The target is a HEPN domain-containing protein from Cytophagales, possibly a single domain of it, and the binder is a 121-residue nanobody.

Target: METLQINTTFDKGEEFLAVAHHALNYADQEDTAYMVCTNAKSALSNYLISFLDHYGERVYSEDPEVLLNQCRELSGNYFDLHIHELKRWQNGEIDASINLGKQVVFMAEFARELMVCELI

Starting nanobody: QVQLQESGGGLVQPGGSLRLSCAASGRTSGVRFVSWFRQAPGKEREFVAVARWNDDEAFYADSVQGRFTVSRDDAKNTVYLQMNSLKPEDTAVYYCAIIAPLGEYRAKQYWGQGTQVTVSA

The site is mostly helical, with hydrophobic Phe106, Phe110 and Leu114 among acidic Glu109 and Glu113, plus a loop carrying Asp80 and His82. Numbering is sequential along each chain, not by an antibody scheme. All structures and outcomes are predictions, and no binding has been measured. Each design is compared with the template, the best sequence up to that point.

## Design 1

A107S in CDR3 leaves the rank essentially unchanged. Ala107 only grazes the target's Val116 and Cys117, whereas serine packs against both, hydrogen-bonds to Glu113 and forms backbone hydrogen bonds with Val116 and Glu118. Binder Arg32 loses its salt bridge to Glu109, perhaps cancelling the gain. The starting sequence remains the template.

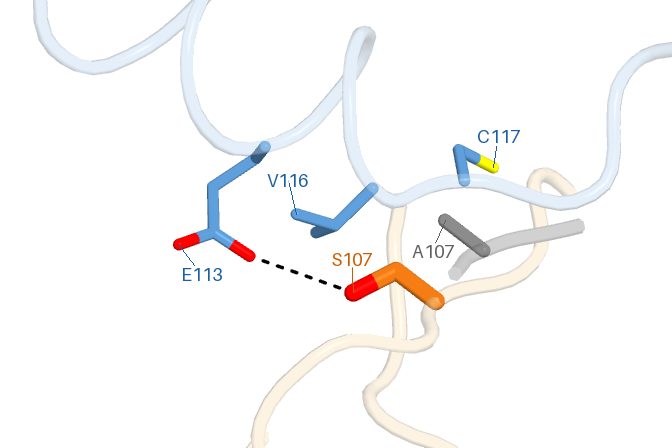
A107S near Glu113, Val116 and Cys117, with the old binder overlaid on the new pose, the old side chain gray, the new one orange and target residues blue. Each close-up shows one of several predicted models, with close polar atoms joined by dashes; the text goes by what most predictions agree on, which may be fewer bonds.

## Design 2

R52Y/E104R ranks lower and is not kept. In CDR2, Arg52 packs against the target's Phe106 and pairs with Glu109, while Glu104 in CDR3 has no consistent contact. The variant cannot be placed reliably, and the effects of removing the salt bridge and reversing a charge cannot be separated.

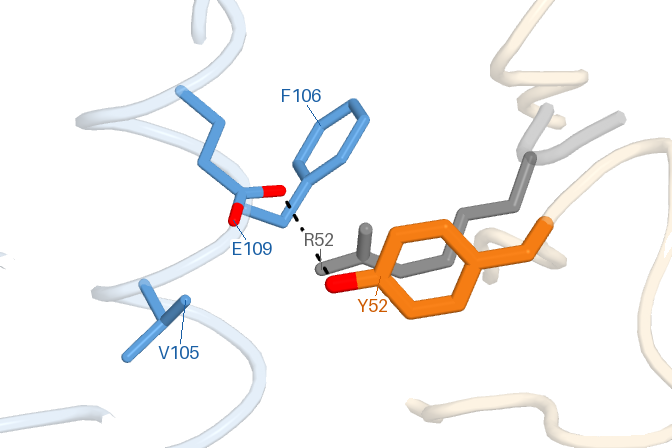
R52Y with target Val105, Phe106 and Glu109.

## Design 3

E57L/P101V/A107S ranks higher and becomes the template. Leu57 in CDR2 keeps glutamate's contact with the target's Phe106, offering the ring a nonpolar partner. In CDR3, Val101 packs against Glu113 where proline had no stable contact, and Ser107 again engages Glu113 and Val116. Binder Glu104 gains a backbone hydrogen bond to Arg112, and Tyr105 meets Phe10. Since A107S alone was neutral, the gain probably needs at least one of the other edits.

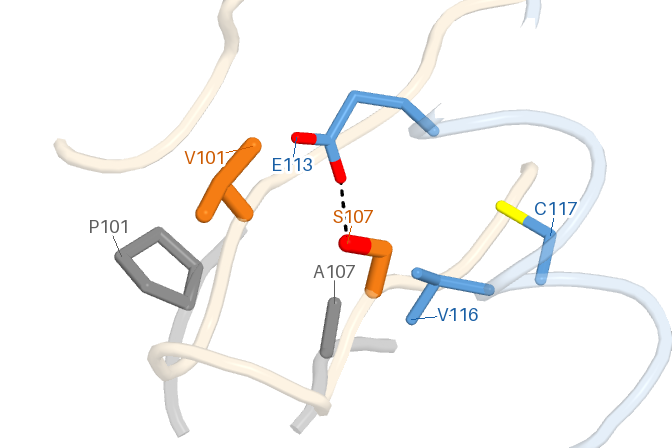
A107S and P101V with target Glu113, Val116 and Cys117.

## Design 4

F33L/L57T/F59K is far inferior by the score. In the template, CDR1's Phe33 lies against the target's Phe106, Glu109, Phe110 and Glu113. Leu57 also covers Phe106, as does CDR2's Phe59, which extends to Gln103 and Met107. No dependable pose remains, plausibly because so much nonpolar surface is removed at once.

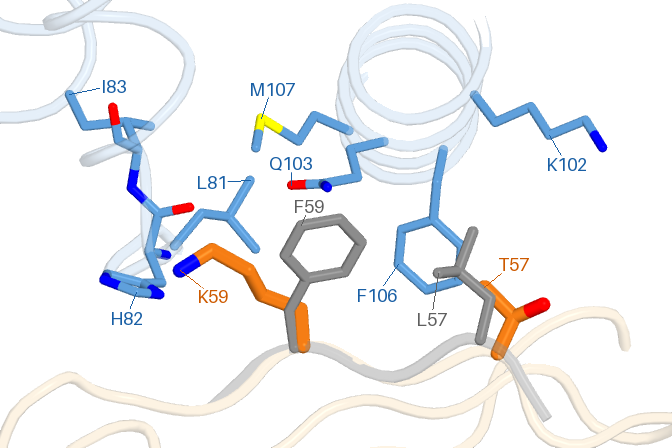
F59K and L57T, overlaid on the earlier pose, near target Gln103, Phe106 and Met107.

## Design 5

The predicted effect of S35A/F59W is negative. Ser35 in CDR1 brushes the target's Phe110, while alanine holds no contact. Trp59 keeps phenylalanine's partners and adds His82, and binder Arg32 gains a salt bridge to Glu113. However, CDR3 loses the contacts of Val101 with Glu113 and Glu104 with Arg112, which may outweigh these additions.

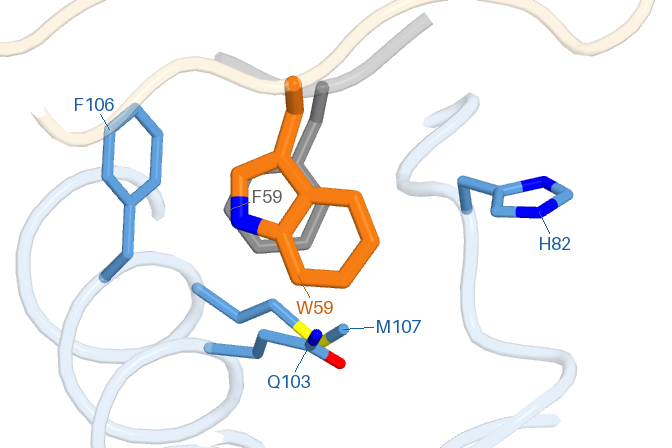
F59W with target His82, Gln103, Phe106 and Met107.

## Design 6

With I99F in CDR3, the modelled interaction gets weaker. Ile99 packs against the target's Phe110, Glu113 and Leu114, and phenylalanine trades Glu113 for Cys117. Binder Val101, Glu104 and Ser107 each lose a contact, suggesting that the bulkier ring displaces the loop.

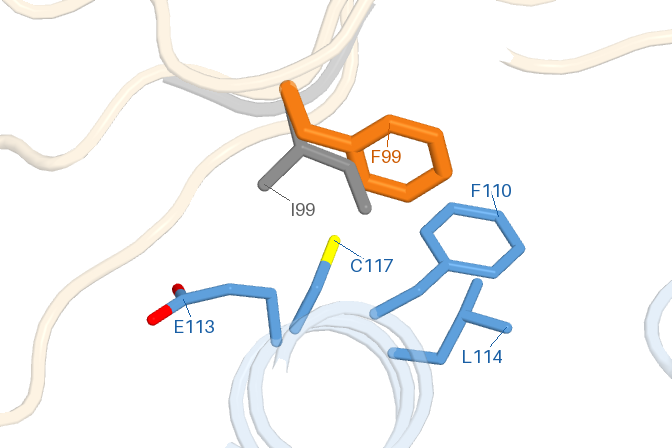
I99F with target Phe110, Glu113, Leu114 and Cys117.

## Design 7

A51F in CDR2 ranks level with the template, which is retained. Both side chains hardly reach the target's Phe106, so the added bulk appears to go unused. Binder Phe59 loses Met107 and Glu104 approaches the like-charged Glu14, with no evident net cost.

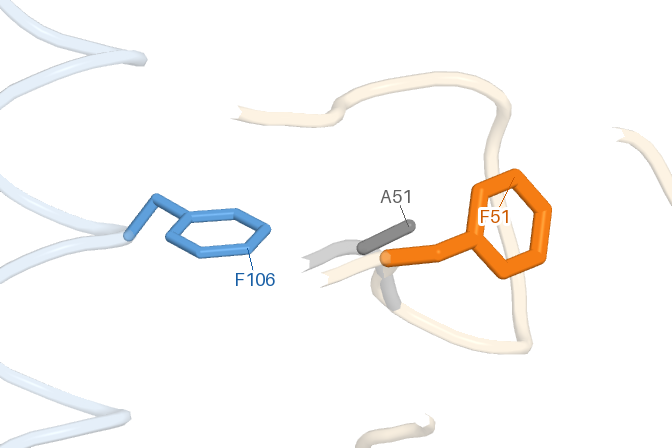
A51F with target Phe106.

## Design 8

F33N ranks much lower. Asparagine replaces the ring that spans the target's Phe106, Glu109, Phe110 and Glu113, and the pose becomes uncertain. A small polar amide probably cannot cover this stretch of helix.

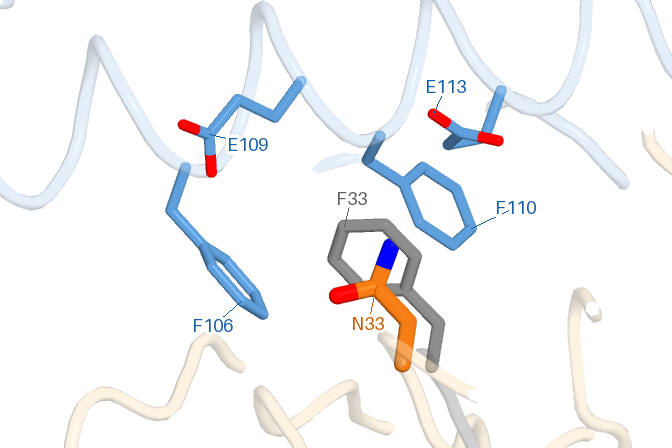
F33N with target Phe106, Glu109, Phe110 and Glu113.

## Design 9

V50E in CDR2 has a strongly negative predicted effect. Val50 sits against the target's Phe106 and Phe110, while glutamate keeps only Phe106 and the binder adopts a different pose. The likely cause is the cost of burying a charge between aromatic rings.

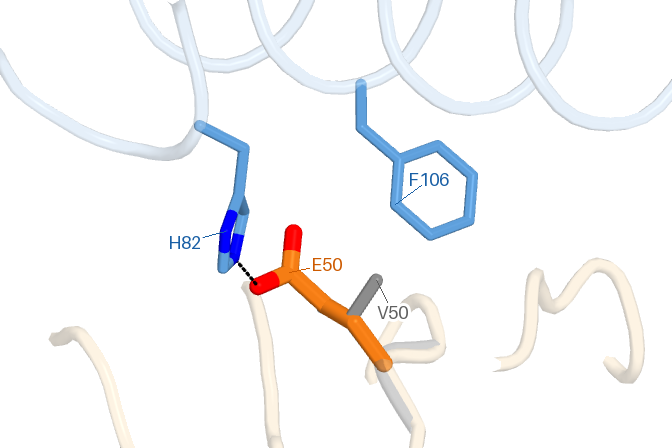
V50E near target His82 and Phe106, with the old binder overlaid on the new pose.

## Design 10

F33L alone is far inferior by the score. As with asparagine, no reliable pose replaces Phe33's packing around the target's Phe106 and Phe110. Leucine is nonpolar, so the ring's size and flat shape seem to matter too. This edit could account for Design 4, leaving the effects of L57T and F59K unknown.

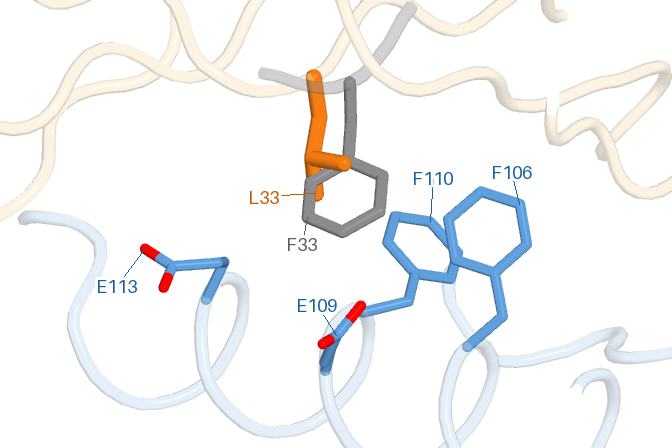
F33L with target Phe106, Glu109, Phe110 and Glu113.

## Design 11

S35D makes the modelled interaction much weaker. Ser35 has only a marginal contact with the target's Phe110, yet the aspartate variant cannot be placed with confidence. That contact explains little, although a carboxylate may be poorly tolerated beside a hydrophobic patch on an acidic surface.

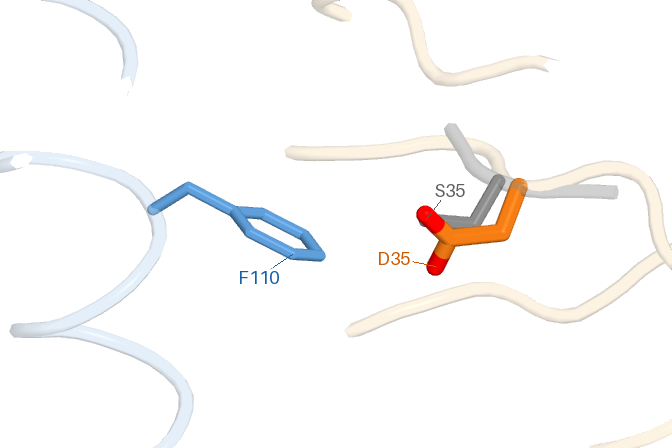
S35D with target Phe110.

## Design 12

R52Y alone is far superior by the score and becomes the template. Tyrosine keeps arginine's packing on the target's Phe106 and replaces the Glu109 salt bridge with packing and a hydrogen bond. A ring bearing a hydroxyl appears to suit these adjacent aromatic and acidic residues, even though binder Phe59 loses Met107 and Glu104 nears Glu14. The drop in Design 2 may therefore reflect E104R or the earlier template.

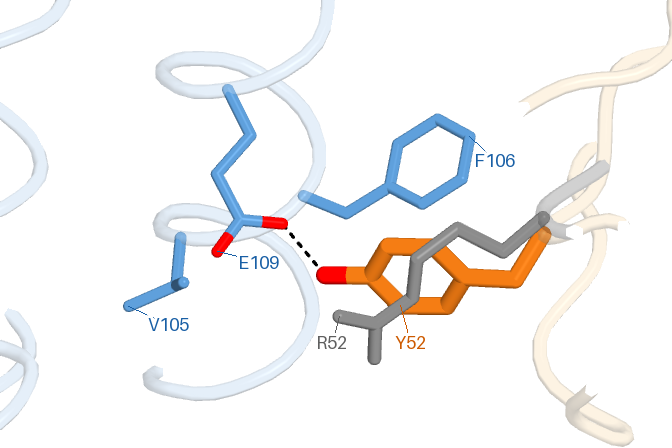
R52Y with target Val105, Phe106 and Glu109.

## Design 13

Y52R/D55G/K108R ranks lower. Arg52 regains its salt bridge to the target's Glu109, but gives up tyrosine's packing there, and binder Arg32 loses its own bridge. Position 55 in CDR2 has no steady partner either way, and Arg108 in CDR3 merely skims Cys117 and Ile120. Given Design 12, the reversal at 52 is the likeliest cause.

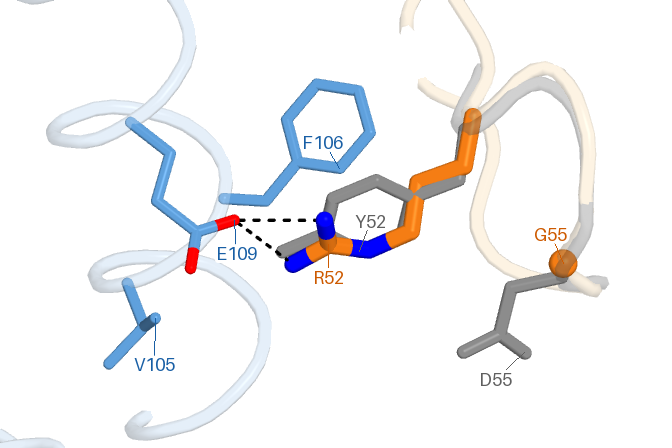
Y52R and D55G with target Val105, Phe106 and Glu109.

## Design 14

The predicted effect of R32K/Q109R is positive, and both edits enter the template. Lys32 in CDR1 preserves the salt bridge to the target's Glu109. In CDR3, binder Gln109 only grazes Leu114 and Cys117, whereas arginine pairs with Asp80 and hydrogen-bonds to the Asn77 backbone. Binder Ser35 and Phe37 also engage Asp80, while Tyr105 loses Leu4. The contacts point to Q109R, but neither edit is tested alone.

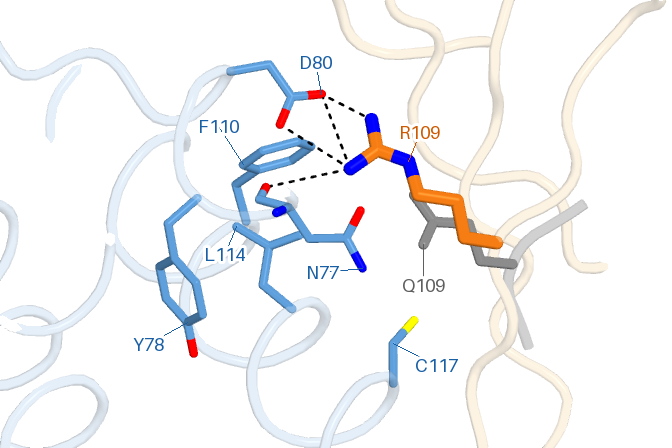
Q109R with target Asn77, Asp80, Leu114 and Cys117.

## Design 15

F33Y/A51V/F59P ranks far lower. No trustworthy pose emerges. Tyrosine adds a hydroxyl to the ring lying against the target's Phe106 and Phe110, while proline removes Phe59's packing on Gln103 and Phe106 and constrains the backbone. Either could be responsible, whereas A51V is less suspect because that position tolerated phenylalanine.

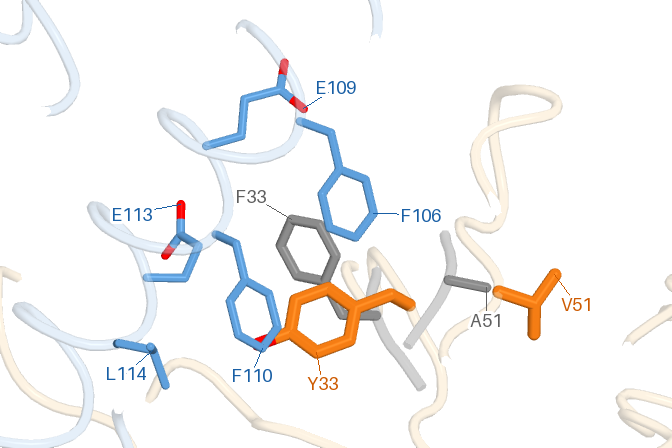
F33Y and A51V, overlaid on the earlier pose, near target Phe106, Glu109, Phe110 and Glu113.

## Design 16

F59N/Y105W/R109N is inferior by the score. Asn59 keeps the target's Phe106 but exchanges Gln103 for Leu81 and His82, and Trp105 meets Phe10 as tyrosine did. Asn109 hydrogen-bonds to Tyr78 in place of arginine's links to Asn77 and Asp80, and binder Ser35 and Phe37 also release Asp80. Losing this network plausibly outweighs the new contacts, though no edit is isolated.

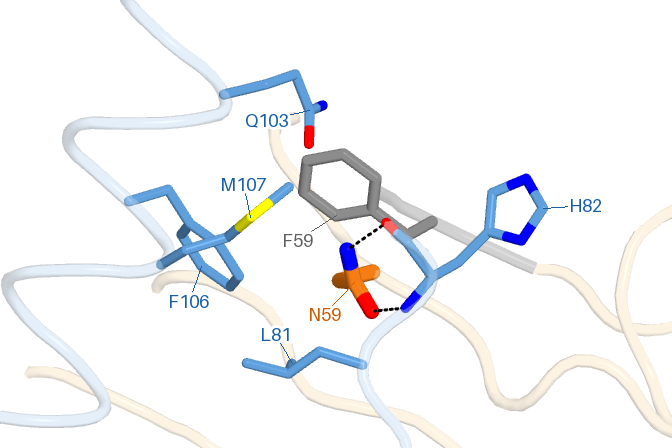
F59N with target Leu81, His82, Gln103 and Phe106.

## What the target favors

Design 14 is the best overall, ranking far above the start with a confidently predicted interface. It carries R32K, R52Y, E57L, P101V, A107S and Q109R.

Final nanobody: QVQLQESGGGLVQPGGSLRLSCAASGRTSGVKFVSWFRQAPGKEREFVAVAYWNDDLAFYADSVQGRFTVSRDDAKNTVYLQMNSLKPEDTAVYYCAIIAVLGEYRSKRYWGQGTQVTVSA

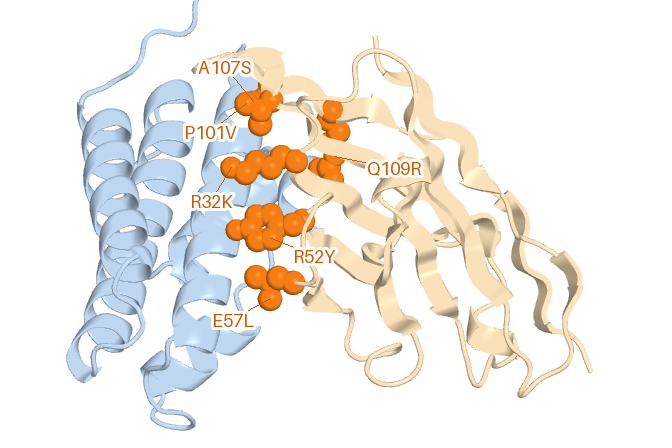
The final complex, with the target pale blue, the binder pale orange and the changed side chains as orange spheres.

The predictions favor nonpolar cover for the target's Phe106 and Phe110, supplied by binder Phe33, Val50, Leu57, Phe59 and Ile99. Tyrosine at 52, combining packing with a hydrogen bond to Glu109, is the clearest single gain. Around this core, they favor positive side chains at 32 and 109, facing Glu109 and Asp80, and serines at 35 and 107, bonding to Asp80 and Glu113, with Val101 also against Glu113. Support for these outer positions comes mainly from combined edits.

The predictions disfavor smaller side chains at 33, acidic ones at 35 or 50, and a bulky ring at 99. Every design replacing Phe59 also ranks lower, although always with other edits present.